Designing a minibinder against ribosomal RNA large subunit methyltransferase H

Target sequence, from Betaproteobacteria: MKIKIISIGNKMPGWIKEAFDGYISKLNHDFSPQLVEIKPEKKFDSIEQKKISESEKILSHLDKEFLIVLDEKGGQFTSQELALKLNHWSEHFKDIAFVIGGADGIHENILRKANLTWSLSKSTFPHAIVRVLVAEQLYRAHSILENHPYHRE

Starting binder, 66 residues: RPFTKYDQEMIDARSNIAALMKEQGASKKYFRQYLATLKETRDRSDSPEFRRKVAGVMADVRKAIQ

This is the structural model for those sequences.
């Protein structure tokens, strides 16, 4: 199973990169995602046009993956529920992708293609932390699957 | 507003990020940047319990800066 994390946003603060990479390095090969960073659109006439342009770039990195889109209106899952989902996906799908939109959100063109929508929390702010939270949640779920308790100190 | 099980998952995630940064030997500069992020999260929440729990994570992060 191949995992992509496609995120609008590049040139992140150093602590974001270190925290993200720190979690990803703890995943075994079968669950280690590839990060695809997409530069935010800066030249647009409206927020809607910005979102459309960003959605087209996201779609260019997708083919037939099982698509999970991060969205505030999506389902909320515990770490145990996410672990069950990861196990199910590894058994049934060749490729999966997580999509993280920009600060203005995800366009409907992506949402209509989503196989699942996932909400981390209504209080996920600032937006740049979202990729770190996804990585932390993947690590925690992976630890459950490996029968390796994720130790909270 | 009521504090949910999923709110606790997101508090735990933030505590785990702080623990990871300590494990990695992150610089005081990076802890200060994370602290600013936590402050924004707390200030934008309208849940008193969520705000209080984020403040707890902030206190742990402040110790790493000292």
């Amino acid at each position: 199973m191949k995992i992509k994390i496609i995120s609008i946003g590049n040139k992140m603060p150093g602590w974001i990169k270190e925290a993200f990479d720190g979690y990803i390095s703890k995943l075994n090969h079968d669950f280690s995602p590839q990060l695809v960073e997409i530069k935010p659109e800066k030249k647009f006439d409206s927020i809607e046009q910005k979102k459309i342009s960003e959605s087209e770039k996201i779609l260019s990195h997708l083919d037939k993956e099982f698509l999970i889109v991060l969205d505030e209106k999506g389902g909320q899952f515990t770490s145990q529920e996410l672990a069950l989902k990861l196990n199910h996906w590894s058994e049934h799908f060749k490729d999966i992708a997580f999509v993280i939109g920009g600060a203005d959100g995800i366009h409907e063109n992506i949402l209509r293609k989503a196989n699942l929508t996932w909400s981390l929390s209504k209080s996920t702010f600032p937006h740049a932390i979202v990729r770190v939270l996804v990585a932390e949640q993947l690590y925690r779920a992976h630890s459950i699957l490996e029968n390796h308790p994720y130790h909270r100190e | 507003r009521p504090f949910t099980k999923y709110d606790q998952e997101m508090i735990d995630a933030r505590s785990n990020i702080a623990a990871l940064m300590k494990e990695q030997g992150a610089s005081k500069k990076y802890f200060r940047q994370y602290l600013a992020t936590l402050k924004e999260t707390r200030d934008r929440s309208d849940s008193p319990e969520f705000r209080r729990k984020v403040a707890g994570v902030m206190a742990d992060v402040r110790k790493a800066i000292q």

The site combines helical surfaces of the target, including W15, Y23, E136 and R140, with loops at Q76 to T78 and L120 to P126. The binder's first helix reaches from the T78 loop to Y23, while its second lies against W15 and F125. All structures and binding effects here are computed estimates, and only experiments could confirm them.

1. Variant F3Y+A64E has a higher predicted affinity than the starting design and becomes the best design so far. Neither position, one in the opening loop and one in helix 3, holds a lasting contact with the target before or after. Elsewhere, binder R1 gains a hydrogen bond to target S123, while binder E40, T41 and R44 let go of target F125. These shifts do not explain the gain, and neither edit can be credited alone.

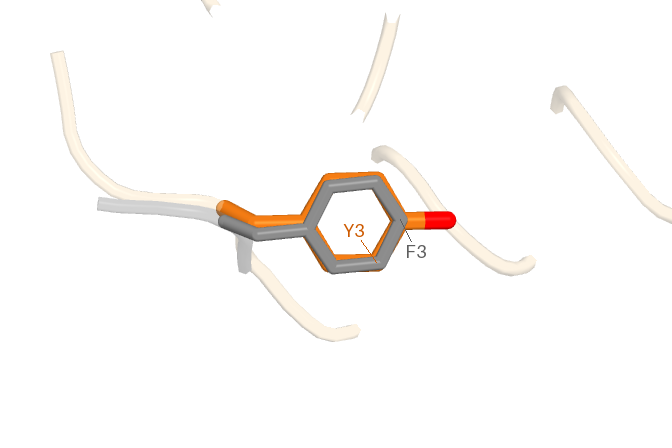
F3Y, with no target residue near enough to draw; close-ups show the old side chain in gray, the new in orange and target residues in blue. Dashes in these pictures mark polar contacts in a single prediction; the text counts only contacts that most of the models share.

2. E9Q+L20E leaves the predicted hold on the target about as it was, and is not kept. In helix 1, E9 forms a salt bridge with target R140; neutral Q9 gives this up but hydrogen-bonds to target Q137 and the backbone of F77 and S79. L20 lies against target A19, G22 and Y23, whereas E20 keeps Y23 and pairs with K26. Gains and losses may cancel.

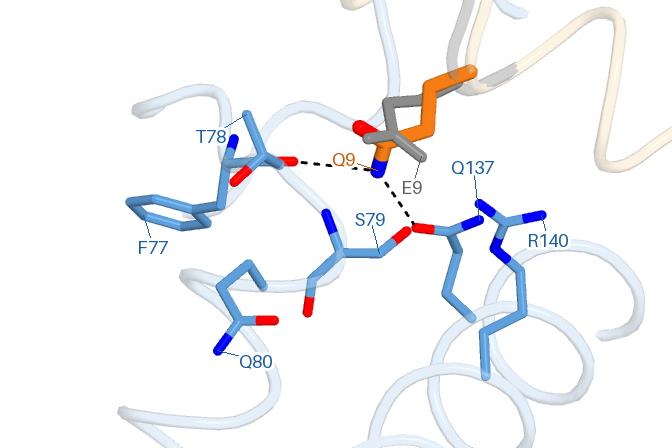
E9Q among target F77, T78, S79, Q137 and R140.

3. Within the binder, Q33W decreases predicted affinity and is dropped. This helix 2 position rests against target W15 as either glutamine or tryptophan. The larger ring finds no new partner, and the contacts alone do not account for the decline.

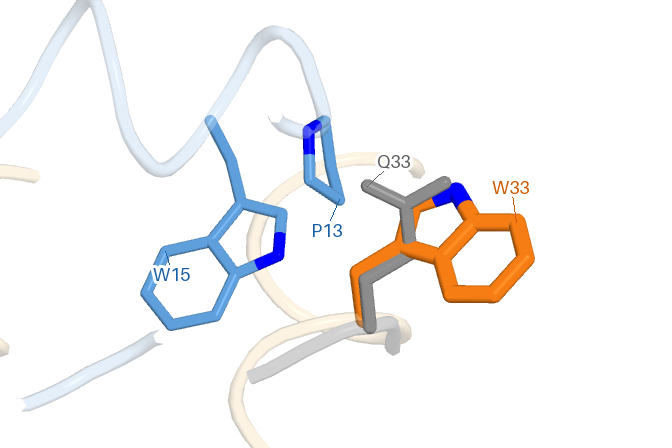
Q33W beside target P13 and W15.

4. The K5M+Y6D variant is expected to bind far less strongly and is discarded. In the best design so far, helix 1 residues K5 and Y6 both lean on target T78, and Y6 also covers Q76 and F77. The variant cannot be placed reliably on the target, so there are no new contacts to read, and this step cannot separate the edits.

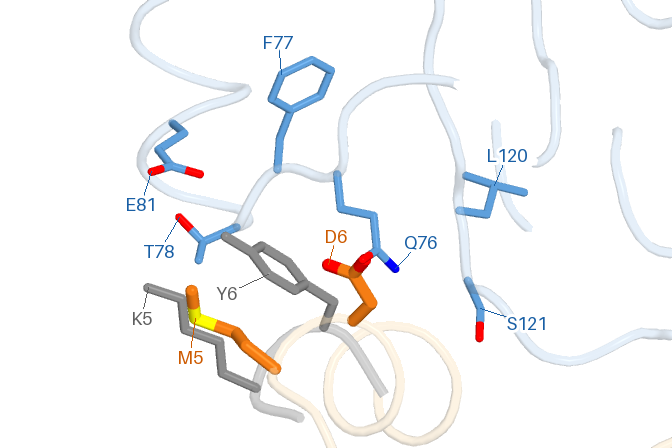
K5M+Y6D overlaid on the earlier pose, near target Q76, F77, T78 and E81.

5. Variant Y6D has a far lower predicted affinity than the best design so far and is also discarded. Again no dependable complex emerges, so this edit suffices without K5M. Aspartate plausibly brings a negative charge that is costly to shield from water against the target's Q76 to T78 loop, with acidic E81 nearby.

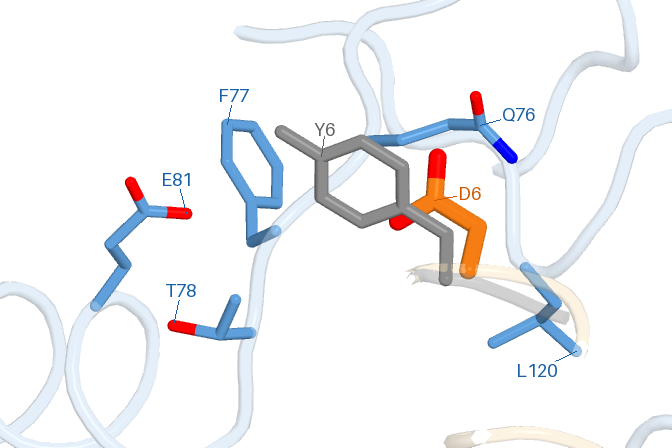
Y6D overlaid on the earlier pose, near target Q76, F77, T78 and E81.

6. R1K+A13G leaves the predicted hold far looser, and is not kept. Beforehand, binder R1 hydrogen-bonds to target S123 and A13 sits against target E136; afterward, the binder's position is uncertain. Glycine removes a methyl group and tends to destabilize helices, so it could weaken helix 1, but the lysine may also contribute.

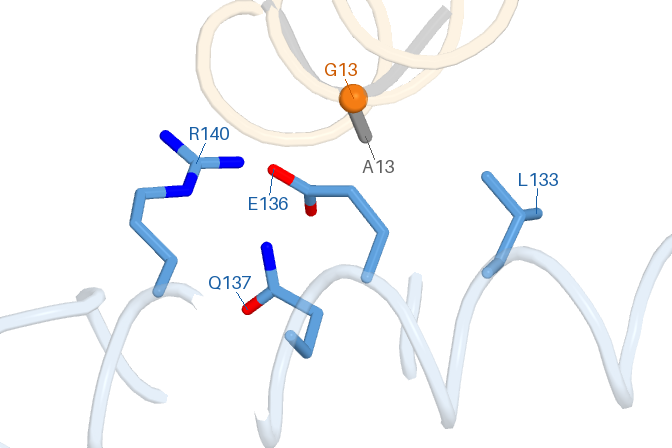
A13G overlaid on the earlier pose, with target L133, E136, Q137 and R140.

7. Within the binder, Y6L+R14K sharply decreases predicted affinity and is dropped. The original helix 1 residues meet the target's Q76 to T78 loop and L133, respectively, and the variant yields no trustworthy arrangement. Branched leucine may fit the loop poorly, or lysine may be awkward beside hydrophobic L133. Neither edit is tested alone.

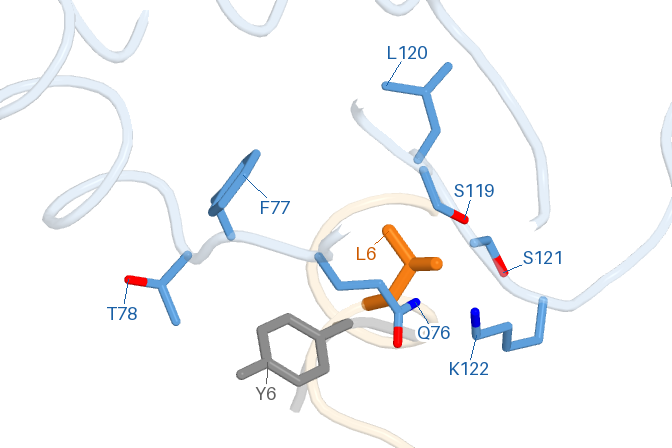
Y6L overlaid on the earlier pose, between target Q76 to T78 and S119 to K122.

8. The R14Q variant is predicted to bind more strongly and becomes the best design so far. Arginine lies against target L133, whereas the shorter glutamine only grazes L133 and F125. Its neighbours gain: binder M10 and R44 now contact target F125, and R44 hydrogen-bonds to that residue's backbone. Removing a long, charged side chain from this hydrophobic patch may let the surrounding residues settle closer.

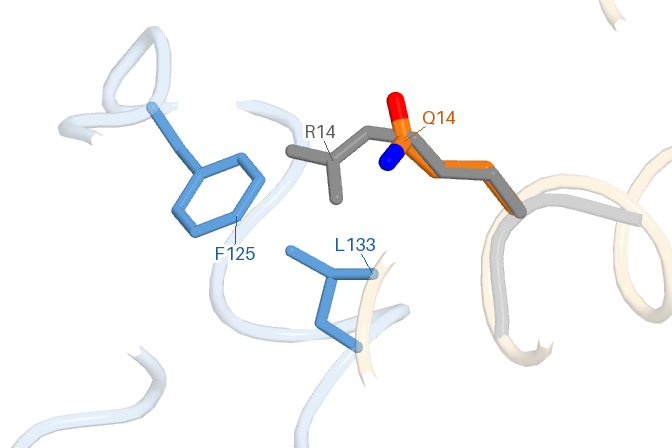
R14Q beside target F125 and L133.

9. Variant Y30K has a predicted affinity similar to that of the best design so far, so Y30 stays. In helix 2, the tyrosine spans target G14, W15 and E18. Lysine loses G14, keeps the other contacts and forms a salt bridge with E18, which may compensate for the missing ring.

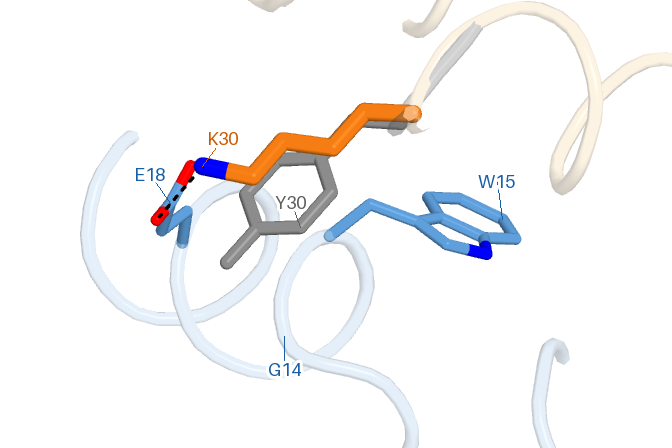
Y30K with target G14, W15 and E18.

10. A13P+Q33K leaves the modelled hold far looser and is discarded. Binder A13 and Q33 previously touch target E136 and W15, respectively; the variant has no reliable placement. Proline lacks a backbone amide hydrogen and often kinks a helix, making it a likely cause in the middle of helix 1, though Q33K cannot be excluded.

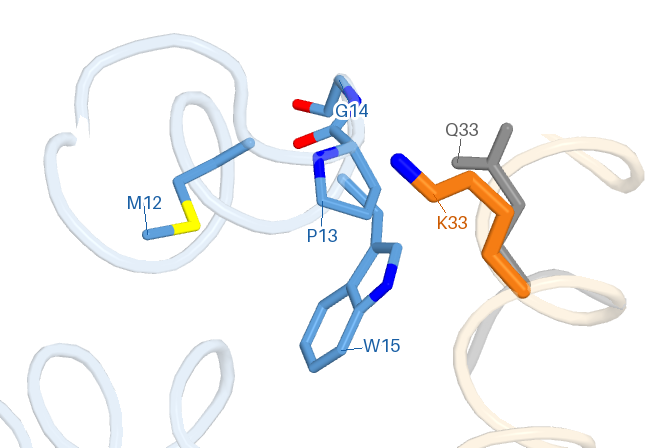
Q33K overlaid on the earlier pose, beside target M12, P13, G14 and W15.

11. Within the binder, R1D+R44Y hardly alters predicted affinity and is not kept. The terminal residue loses its contact with target K122. In helix 2, Y44 gives up arginine's hydrogen bond to the target F125 backbone but lies along T124, F125 and P126. Binder D12 also gains a salt bridge with target R140. These new contacts may offset the old.

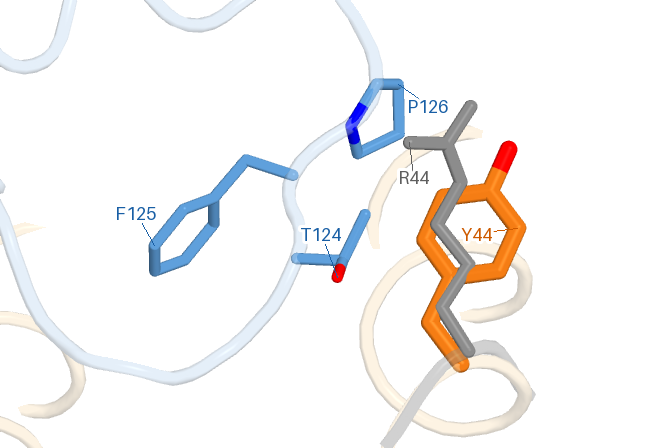
R44Y along target T124, F125 and P126.

12. The Y30K+T41I variant is expected to bind about as strongly as the best design so far, which stands. K30 again pairs with target E18. Also in helix 2, I41 extends threonine's contact with target F125 to P126 and I129, as suits a hydrophobic side chain. However, binder T37 loses target P126 and R44 no longer rests against F125, so contact seems mostly redistributed.

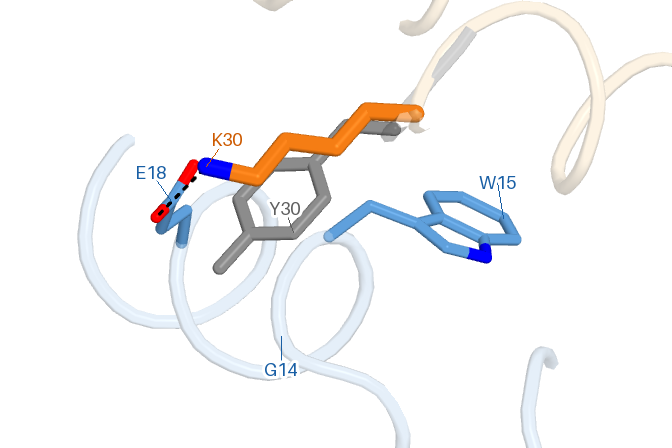
Y30K, from Y30K+T41I, with target G14, W15 and E18.

13. Variant E23K+Y30V has a predicted affinity close to that of the best design so far and is set aside. Reversing the charge at binder position 23, in helix 1, removes its salt bridge with target K26. V30 keeps target W15 and E18 but loses G14. Small adjustments, including a hydrogen bond from binder Q33 to the target G14 backbone, may compensate. Neither the bridge nor the ring appears essential.

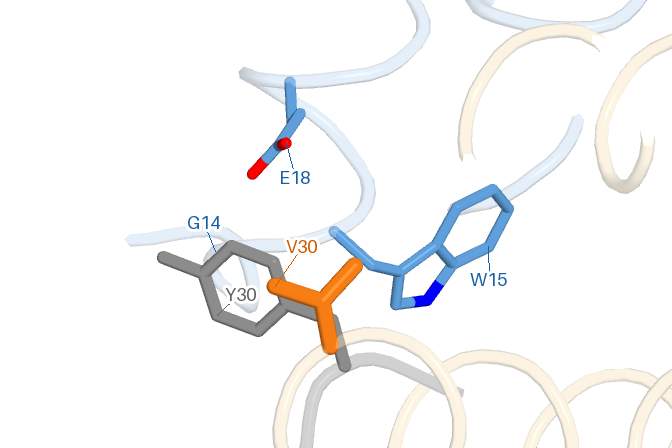
Y30V with target G14, W15 and E18.

14. I17L leaves the predicted hold essentially as it was, so I17 remains. Both isomers contact target V132 and keep a backbone hydrogen bond with target Y23. Leucine trades close packing against Y23 for I129, suggesting that this hydrophobic spot under helix 1 accepts either shape.

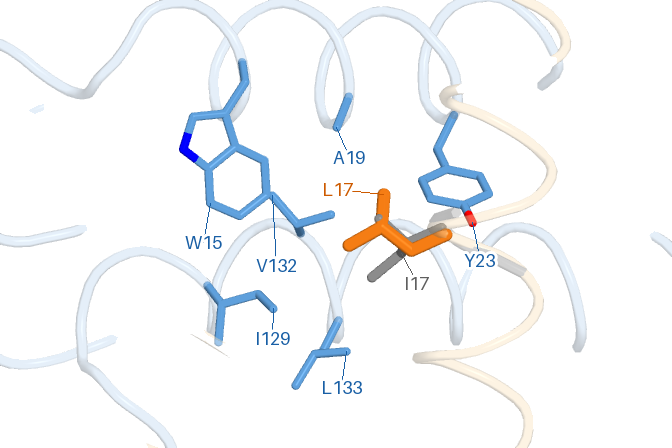
I17L among target Y23, I129, V132 and L133.

15. Within the binder, D12N makes little difference to predicted affinity and is not kept. In helix 1, aspartate only brushes target R140, and asparagine has no persistent partner. Binder E9 also loses its bonds to R140, while binder N16 shifts its packing from target E136 to Y150. Charge pairing with R140 seems to contribute little overall.

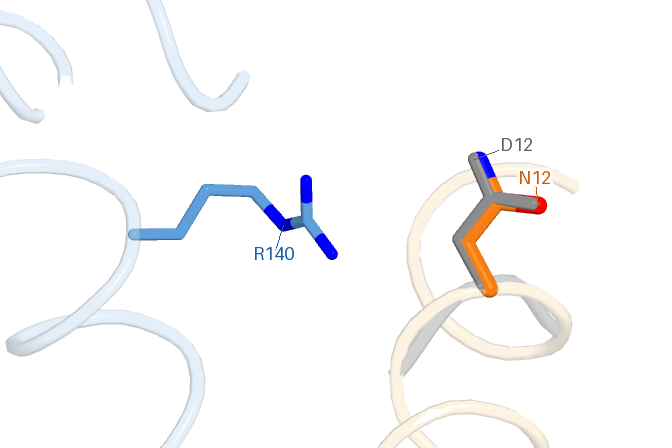
D12N near target R140.

16. The Y6S variant is predicted to bind about as strongly as the best design so far, and is not adopted. Serine gives up target F77 and T78, but stays against Q76, hydrogen-bonds to it and touches S121. The ring is therefore dispensable in this design, which now carries Q14. This supports the inference that aspartate's charge, more than its small size, caused the earlier loss.

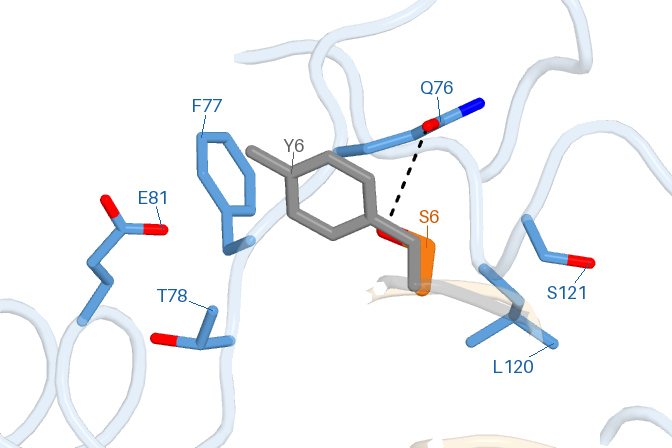
Y6S with target Q76, F77, T78 and S121.

17. Variant Y30L+Y34F has a far lower predicted affinity and is discarded. Both helix 2 residues change partners: position 30 keeps target W15 but exchanges G14 and E18 for P126, while position 34 moves from W15 to F125. Binder E9 loses target R140, and M10 loses L133, suggesting that the whole binder shifts. Since position 30 accepts lysine and valine, loss of the Y34 hydroxyl is a suspect, but it is never tested alone.

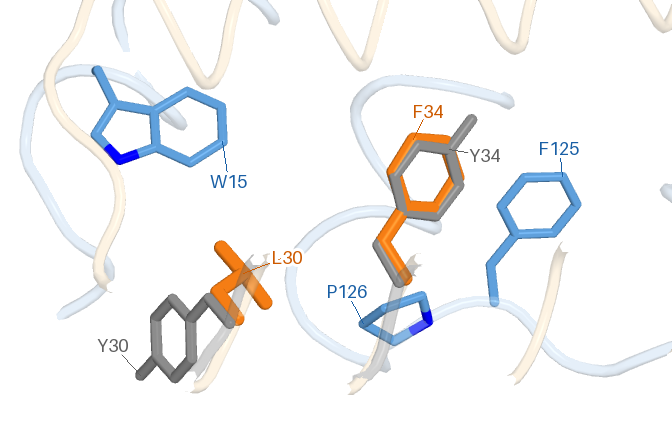
Y30L+Y34F with target W15, F125 and P126, the old binder overlaid on the new pose.

18. E9A leaves the predicted hold about as it was, and is not kept. Glutamate touches target T78, hydrogen-bonds to S79 and forms a salt bridge with R140, whereas alanine merely skims Q137. Those polar bonds may only repay the cost of taking glutamate out of water, and alanine is a good helix former.

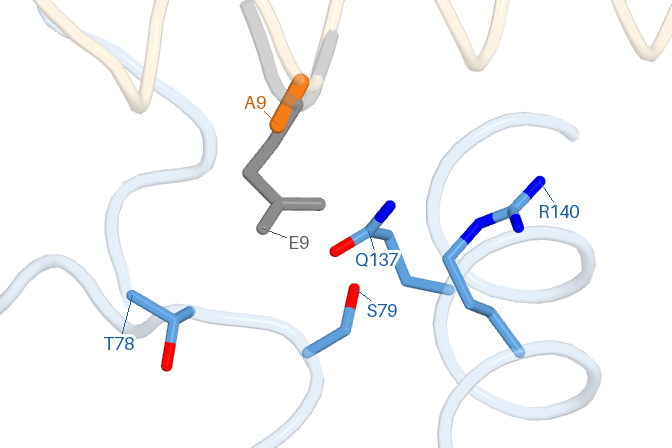
E9A with target T78, S79, Q137 and R140.

The best design overall comes from step 8. It carries F3Y+R14Q+A64E and is predicted to bind far better than the start, with a confidently modelled interface.

Final sequence: RPYTKYDQEMIDAQSNIAALMKEQGASKKYFRQYLATLKETRDRSDSPEFRRKVAGVMADVRKEIQ

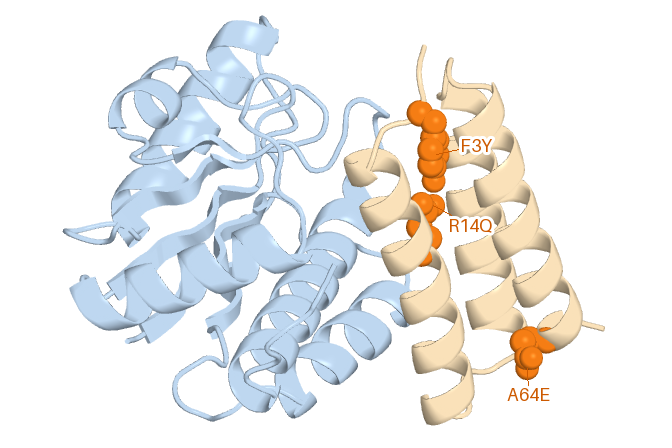
The whole final complex, with the target pale blue, the binder pale orange and side chains that differ from the start as orange spheres.

The predictions favor a binder that covers the target's hydrophobic surfaces. From helix 1, binder M10 meets target L120, F125 and L133, while I17 and L20 lie against Y23; leucine also serves at 17. Binder M21, Y30, Q33, Y34 and T37 surround target W15, and T41, R44 and F50 meet F125. Several of these positions are never edited, so their roles are inferred from contacts alone.

At binder position 14, neutral glutamine is favored over arginine. Position 6 accepts tyrosine or serine, and position 30 accepts tyrosine, lysine or, in a paired edit, valine. Salt bridges to target E18, K26 and R140 appear optional. The predictions argue against aspartate at 6 and tryptophan at 33. With less certainty, because the edits come in pairs, they also favor keeping alanine at 13 over glycine or proline, keeping tyrosine at 34, and avoiding Y6L+R14K.